The surface this binder covers is the exposed edge of a β-sheet, together with a neighbouring helix and its adjoining loop, on an ACT domain-containing protein from Micrococcales. A 74-residue minibinder pairs its first strand with that edge through backbone hydrogen bonds and rests its second helix against the target's helix.

Target sequence: MPTAVVRVIVDATPDPKRLAGGVARLRAQGFTLLEHSTRPSDADSIEIALLRDDEDFEWSDDDAVSFCQQVFDAPAALGVTTFVSRGTDDDARSVLARFDLVGDVRRAVIEGSDVVTVTVPRAEMRRVPESRLHTALEAALNAEVQIVLTD

Starting binder: SPLELIYIFENKGIHLRAELYDDDTVYVLFIDENGNVEIFTIPLEELDERIAQEKNEDLKRGLKGFLMAVEDYR

A model of the two together, with the target as the first chain:
Amino acid sequence: MPTAVVRVIVDATPDPKRLAGGVARLRAQGFTLLEHSTRPSDADSIEIALLRDDEDFEWSDDDAVSFCQQVFDAPAALGVTTFVSRGTDDDARSVLARFDLVGDVRRAVIEGSDVVTVTVPRAEMRRVPESRLHTALEAALNAEVQIVLTD
Amino acid sequence: SPLELIYIFENKGIHLRAELYDDDTVYVLFIDENGNVEIFTIPLEELDERIAQEKNEDLKRGLKGFLMAVEDYR
């Protein structure tokens, strides 16, 4: 799962103390909030921005909505989702994890261009649509990728 | 039409912002490593062909990533 900013629109206008308390409860459950993660959406609502990372805490869009409703005691709905890629090794590892793979990611310069070599066990690749993995890795890294299989 | 999805890529001075609207309109803003800007709008159904014709490898890879994000989202 790529990194995403999932926005939840909550039909509440809590004062700063209740807002801070609600944010603290979201963080205690494991949600990661961006630094400017809460803001007014309109006169009667706020927007909560949650960072979805594929590593340690998995949650669905429905989970985010439900927990925000619980925390702020108000109706909520999904807003705009933003997917973000920064071309990091962690972005590449997240793609590998989406295909149930663990692999080595190494960067090199070949003929003046950055090339990322992703090394994966051959046995694991028999169950993977390699062209889709290759496309996902190149998109996440915005770089040329070579997949190398090991025995 | 309301905005549904934003996809952002930033690395080494390259920036891509792609937006999906409820009517399947795609808006693309691309800034290459030299700061040159390309902006266009395209129907989502035409995006595969647009990607196939793109000569800039950074933009091409970014648009492929966007399409995958759309497929995962929907």

All structures and changes in binding described here come from computation, not experiment. Each round mutates the template, meaning the best binder so far, and is judged against it.

Round 1. Met68, on the binder's second helix, lies against the target's Arg132, Thr135 and Ala136. What does Met68Ser do?

Result: The variant ranks far lower, and the template stays. No reliable binding pose emerges, so new contacts cannot be read. Serine is probably too small and polar to cover this part of the target's helix.

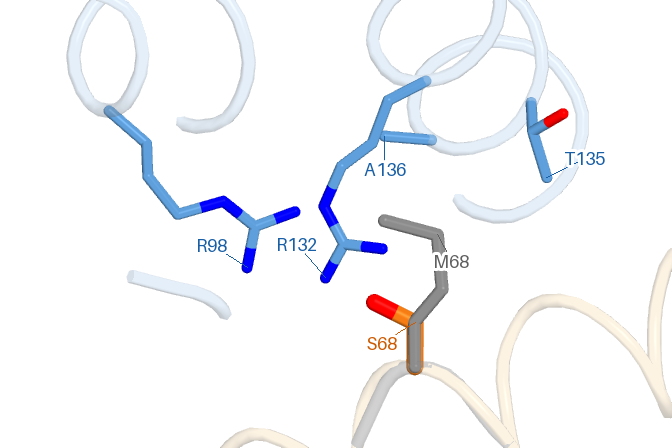
Met68Ser laid onto the template's pose near the target's Arg132, Thr135 and Ala136, with the old side chain gray, the new one orange and target residues blue. These views use one predicted model apiece and draw its polar contacts as dashes; the text counts only contacts that most of the models share.

Round 2. Asp58, on the same binder helix, only grazes the target's Asn142. How does Asp58Ser fare?

Result: It ranks far higher and becomes the template. The backbone of Ser58 now hydrogen bonds to that asparagine. A smaller, uncharged side chain may let the helix settle closer to the target's loop.

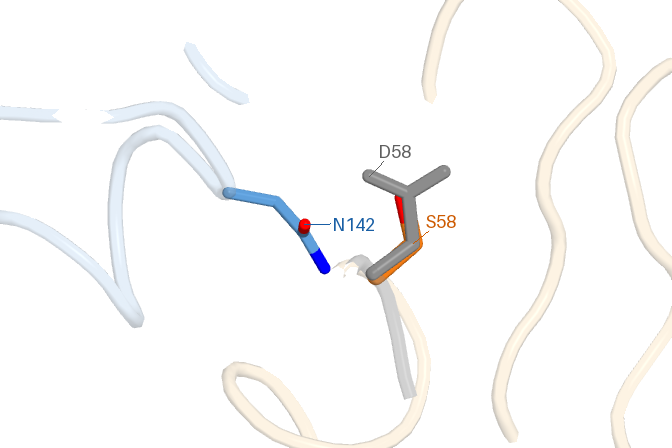
Asp58Ser beside the target's Asn142.

Round 3. Phe9, on the binder's first strand, nestles among the target's Ser85, Arg86, Gly87, Leu141 and Asn142. What follows from Phe9Met?

Result: This design ranks lower and is dropped. Of those partners, methionine keeps only Ser85 and Asn142. The binder's Asn11 and Lys12 gain hydrogen bonds to target Asn142, while its Ser58 loses one. A flexible, unbranched chain may fill this niche less snugly.

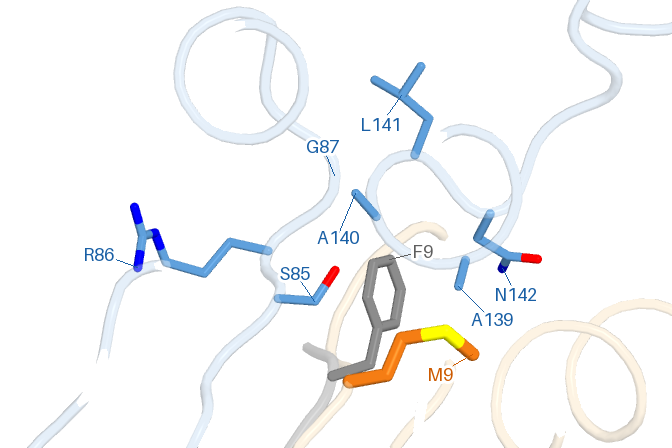
Phe9Met among the target's Ser85, Arg86, Gly87, Leu141 and Asn142.

Round 4. Leu3, in a loop before the binder's first strand, touches the target's Val80. Does Leu3Met make a difference?

Result: The two rank about level, so leucine stays. Methionine touches the same valine, suggesting that either hydrophobic side chain can serve here.

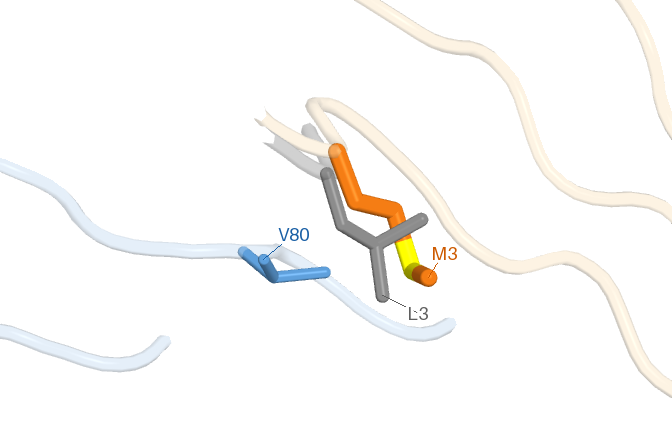
Leu3Met next to the target's Val80.

Round 5. On the binder's strand, Leu5 contacts the target's Thr81 and Phe83. Ile8 contacts target Thr82 and Val84 and pairs its backbone with Phe83 and Ser85. What happens with Leu5Ser/Ile8Tyr?

Result: The pair ranks lower and is set aside. Ser5 has no stable contact. Tyr8 lies against the target's Leu34 and Val84, but loses the backbone bond to Phe83. Lost hydrophobic cover or disturbed strand pairing could be responsible, and the two mutations cannot be separated.

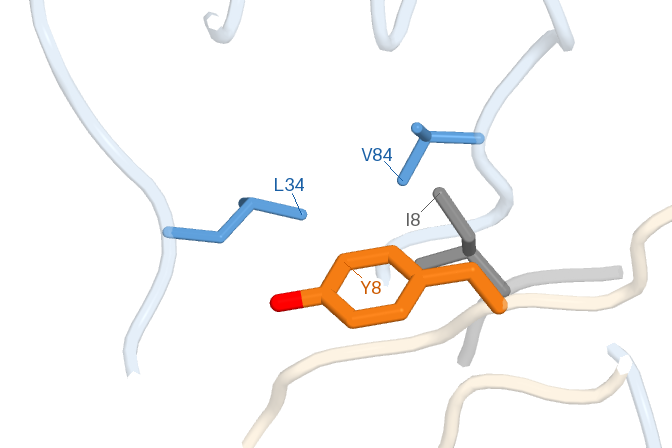
Ile8Tyr near the target's Leu34 and Val84, with the old binder laid onto the new pose.

Round 6. Arg61 stretches from the binder's helix across the target's Glu138, Asn142 and Ala143. Where does Arg61Gln land?

Result: It ranks far lower, leaving the template in place. Glutamine no longer reaches target Ala143, the binder shifts, and its Glu71 loses a salt bridge to target Arg132. Arginine's length, and its positive charge beside a glutamate, probably help position the helix.

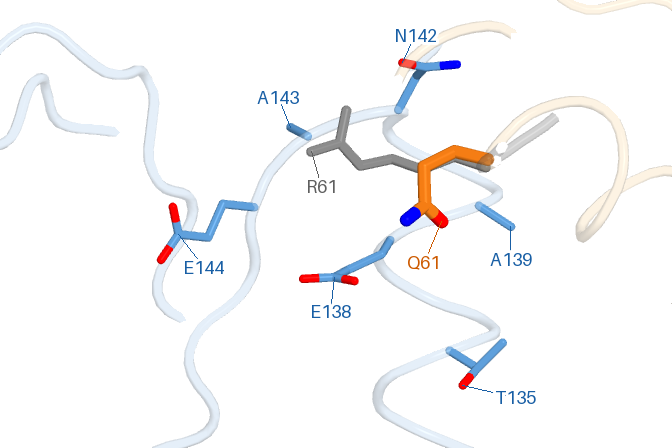
Arg61Gln with the target's Glu138, Asn142 and Ala143.

Round 7. The binder's Ile6 touches the target's Val80 and Thr82 and pairs its backbone with Thr81 and Phe83. Further along the strand, Ile8 covers target Thr82 and Val84. What comes of Ile6Tyr/Ile8Gln?

Result: The double mutant ranks lower and is not kept. Tyr6 touches target Thr82 but makes no backbone bonds. Gln8 hydrogen bonds to that threonine yet loses its pairing with target Phe83, and the pose moves. Together the mutations seem to loosen the joined strands.

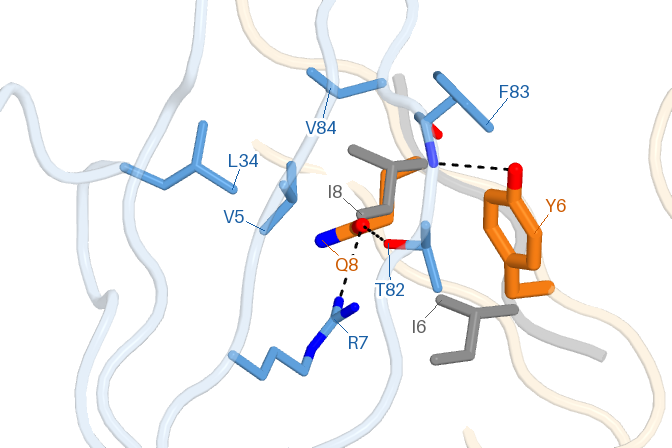
Ile6Tyr/Ile8Gln near the target's Thr82, Phe83 and Val84, with the old binder laid onto the new pose.

Round 8. Glu10, on the binder's strand, pairs its backbone with the target's Ser85, while Glu71, on the helix, forms a salt bridge with target Arg132. How does Glu10Leu/Glu71Lys compare?

Result: It ranks lower, so both glutamates remain. Leu10 preserves the backbone bond, but Lys71 finds no lasting partner. A positive charge near the target's arginine is a plausible cost, though the leucine may contribute too.

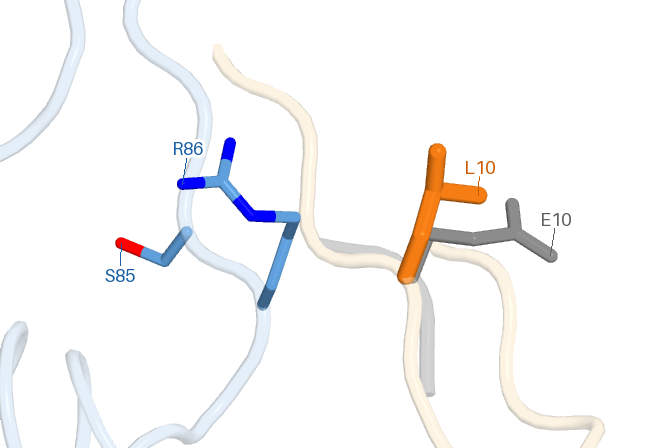
Glu10Leu beside the target's Ser85 and Arg86.

Round 9. Asn11, on the binder's strand, rests on the target's Arg86 and hydrogen bonds to its backbone. Met68 covers target Arg132, Thr135 and Ala136. What does Asn11Ser/Met68Gln bring?

Result: The design ranks far lower and is discarded. It cannot be placed on the target with confidence. The resemblance to round 1 points toward the polar residue at binder position 68, although this round alone cannot establish that.

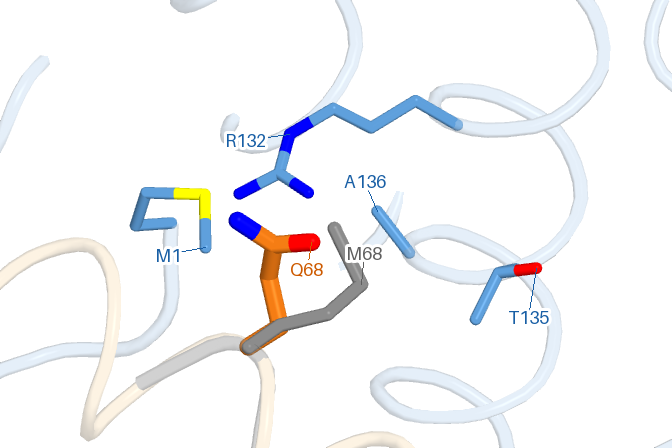
Met68Gln laid onto the template's pose near the target's Arg132, Thr135 and Ala136.

Round 10. Lys64, on the binder's helix, leans on the target's Thr135. What is the effect of Lys64Gln?

Result: Glutamine ranks higher and joins the template. It only brushes the target's Thr135 and Ala139, so contacts do not explain the gain. Removing a charge beside these uncharged residues may help.

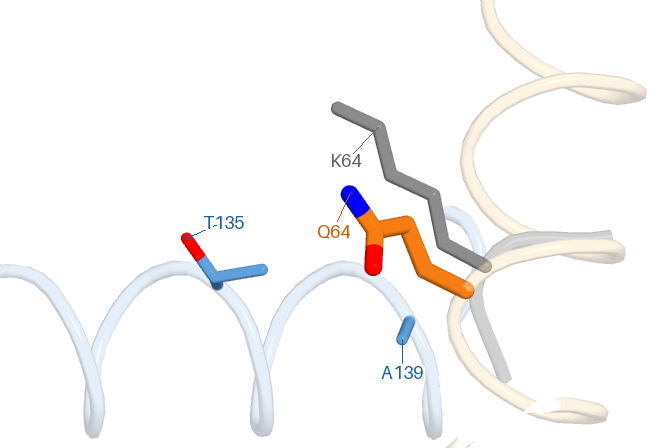
Lys64Gln with the target's Thr135 and Ala139.

Round 11. The binder's Asn11 still touches the target's Arg86 and hydrogen bonds to its backbone. What about Asn11Leu?

Result: This mutant ranks far lower, and asparagine stays. Leucine makes only glancing contact with the target's Arg86 and Leu141. Its side chain cannot hydrogen bond, which probably leaves a polar backbone group without a partner.

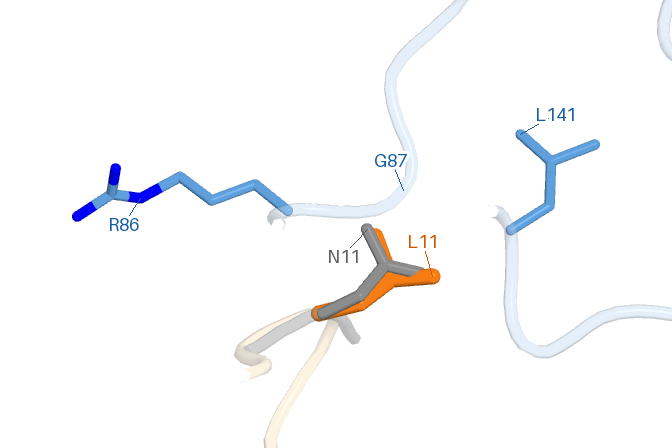
Asn11Leu near the target's Arg86, Gly87 and Leu141.

Round 12. The binder's Ile6 sits against the target's Val80 and Thr82, with backbone bonds to Thr81 and Phe83. How does Ile6Tyr do alone?

Result: It ranks far lower and is left behind. Tyr6 loses target Val80 and the bond to Thr81, and the binder's Glu4 also stops pairing with Thr81. Isoleucine, branched close to the backbone, suits a strand, whereas the large ring may pry this end open.

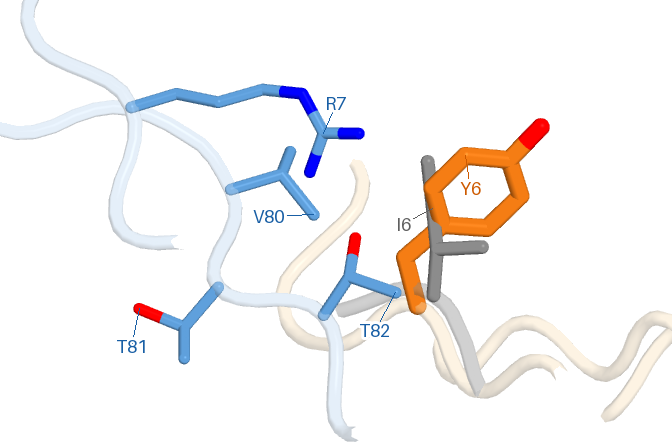
Ile6Tyr with the target's Arg7, Val80, Thr81 and Thr82.

Round 13. In the current template, Leu5 on the strand touches the target's Phe83, and Met68 on the helix touches target Ala136. What happens with Leu5Met/Met68Phe?

Result: The pair ranks higher, and both mutations enter the template. Met5 keeps the same partner, while Phe68 spreads across the target's Thr135, Ala136 and Ala139. The binder's Gln64 also settles onto target Thr135 and Ala139. A broad ring plausibly suits these small side chains, but neither mutation is tested alone.

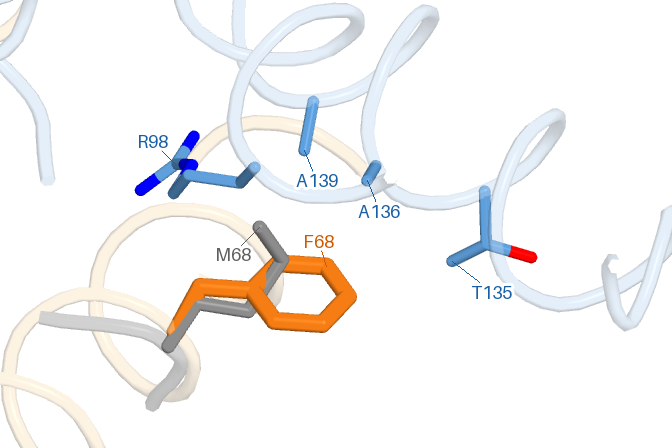
Met68Phe with the target's Thr135, Ala136 and Ala139.

Round 14. In the binder's loops, Leu3 touches the target's Val80, and Lys12 forms a salt bridge with target Asp114 while lying near the positive Arg107. Where does Leu3Phe/Lys12His land?

Result: It ranks lower than the template, which stands. Phe3 still touches the valine, but His12 gives up the salt bridge and only skims the target's Leu141 and Asn142. The binder's Glu4 also loses its backbone bond to target Thr81. Either loss might account for the drop.

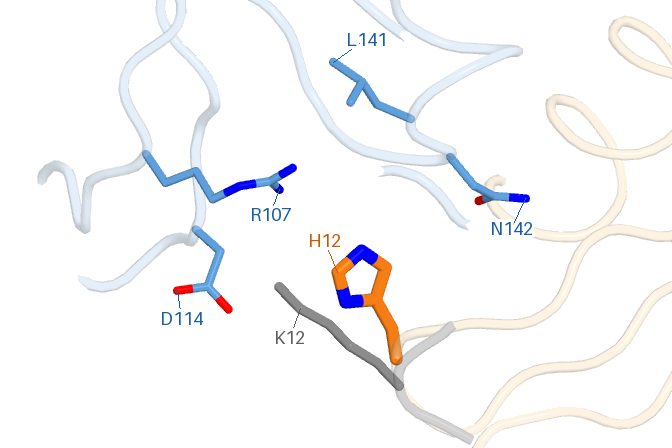
Lys12His among the target's Arg107, Asp114, Leu141 and Asn142.

Round 15. The binder's Phe9 remains tucked against the target's Ser85, Arg86, Gly87, Leu141 and Asn142. How does Phe9Leu fare?

Result: The rank is essentially unchanged, and phenylalanine is retained. Leucine touches only target Ser85 and Asn142, while new hydrogen bonds from the binder's Asn11 and Lys12 may offset those lost. Methionine makes similar contacts in round 3, so contacts alone do not explain the difference. Leucine's branched shape or the newer template could matter.

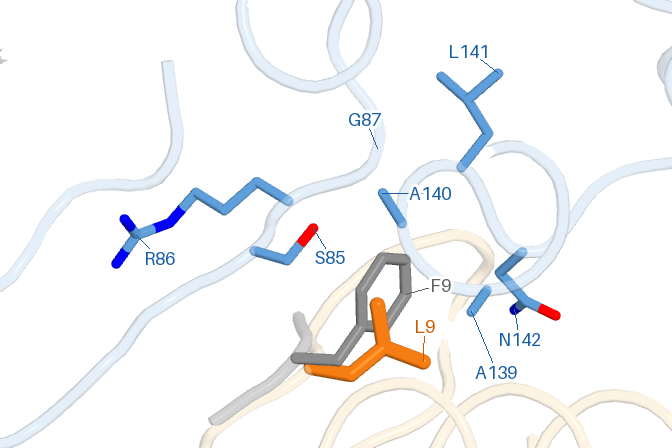
Phe9Leu among the target's Ser85, Arg86, Gly87, Leu141 and Asn142.

Round 16. Tyr7, in the middle of the binder's strand, lies on the target's Phe83 and Ser85. What does Tyr7Trp do?

Result: Tryptophan ranks lower and is not adopted. It keeps the contact with target Phe83 but loses Ser85, perhaps because the larger ring system cannot lie the same way.

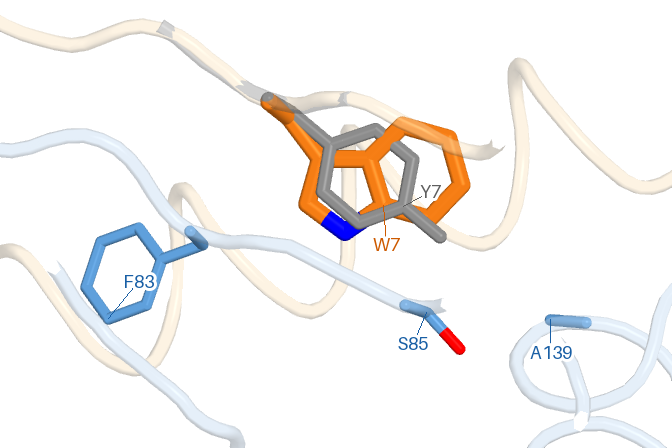
Tyr7Trp with the target's Phe83, Ser85 and Ala139.

Round 17. The binder's Phe9 bridges the target's Ser85 to Gly87 stretch and its Leu141 and Asn142. What comes of Phe9Glu?

Result: The variant ranks far lower, and the template holds. Glu9 touches only target Ser85, the binder moves, and its Glu4 and Asn11 lose hydrogen bonds to the target. Partly burying a charge in this niche is probably costly.

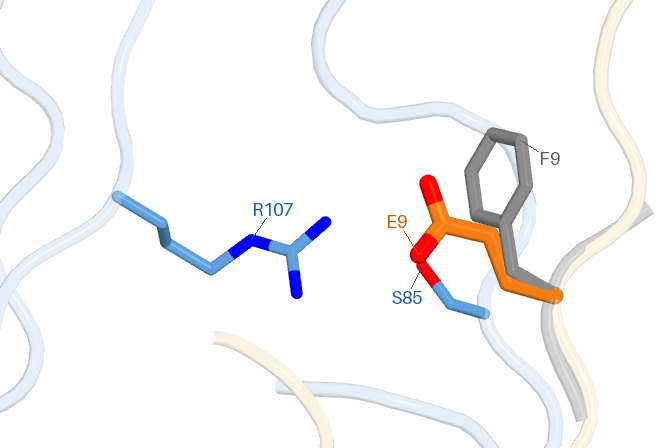
Phe9Glu near the target's Ser85 and Arg107, with the old binder laid onto the new pose.

Round 18. Ile8, on the binder's strand, touches the target's Thr82, and Tyr73, at the end of the helix, covers target Thr81 and Phe83. How does Ile8Met/Tyr73Arg compare?

Result: It ranks roughly even and is not carried forward. Met8 loses its side-chain contact but keeps the backbone pairing. Arg73 touches the target's Leu78 and Phe83 and hydrogen bonds to Thr81 and the Gly79 backbone. The binder's Asp72 switches its salt bridge from target Arg98 to Arg52. Gains and losses may cancel.

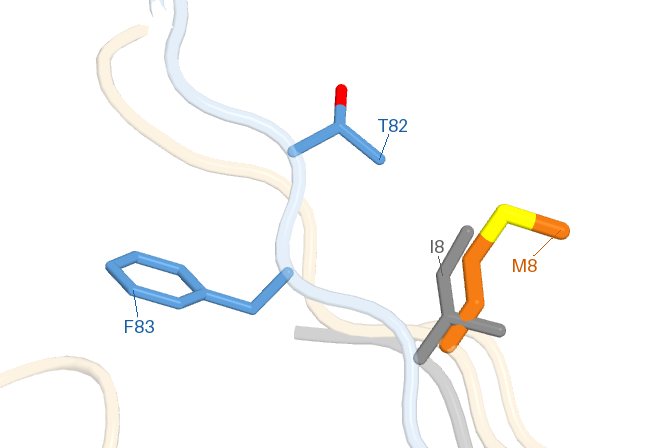
Ile8Met beside the target's Thr82 and Phe83.

Round 19. The binder's Asn11 lies against the target's Arg86, hydrogen bonded to its backbone. What does Asn11Ser do alone?

Result: The rank hardly moves, and the template is kept. Serine preserves the hydrogen bond, although the binder's Lys12 loses its salt bridge to target Asp114. A small polar residue seems sufficient here, which further implicates Met68Gln in round 9, allowing for the different template.

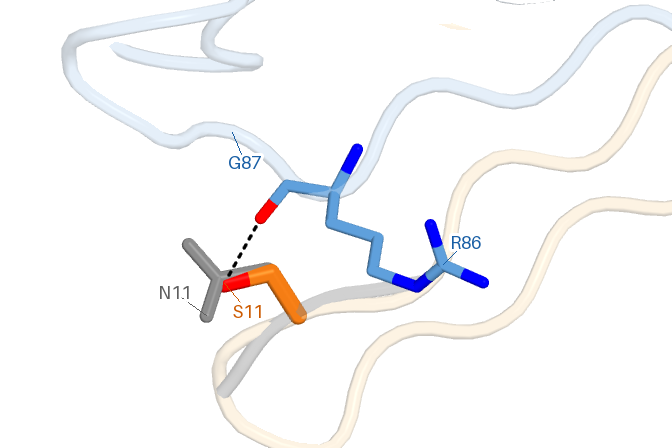
Asn11Ser beside the target's Arg86 and Gly87.

The best design overall is the template from round 13. It carries Leu5Met/Asp58Ser/Lys64Gln/Met68Phe, ranks far higher than the starting binder and has a confidently predicted interface.

Final binder: SPLEMIYIFENKGIHLRAELYDDDTVYVLFIDENGNVEIFTIPLEELDERIAQEKNESLKRGLQGFLFAVEDYR

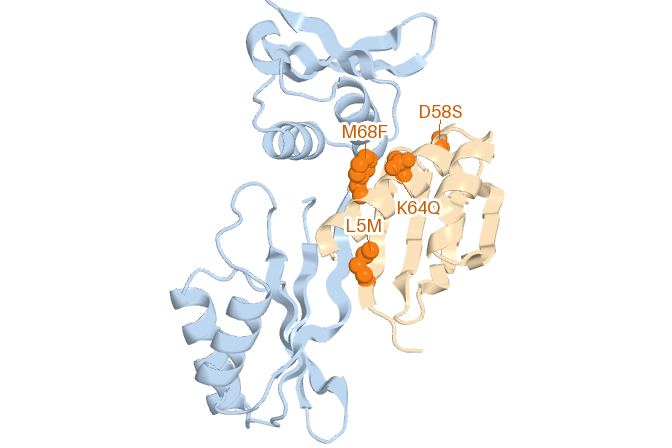
The whole final complex, with the target pale blue, the binder pale orange and the side chains that differ from the start as orange spheres.

The predictions favor a binder whose strand stays paired with the target's Thr81, Phe83 and Ser85 through the backbone of binder positions 4, 6, 8 and 10. Along that strand they favor isoleucine at 6, tyrosine over tryptophan at 7, phenylalanine or leucine at 9, and asparagine or serine at 11 to hydrogen bond with the backbone of target Arg86. The higher-ranking designs keep medium-sized hydrophobic residues at 3, 5 and 8, although 5 and 8 are changed only in pairs of mutations.

On the binder's helix, the predictions favor serine over aspartate at 58, arginine at 61 beside the target's Glu138, glutamine over lysine at 64, and a large hydrophobic side chain at 68 over target Thr135, Ala136 and Ala139. Predicted binding suffers most with a polar residue at 68, glutamate at 9, leucine at 11, tyrosine at 6 or glutamine in place of Arg61.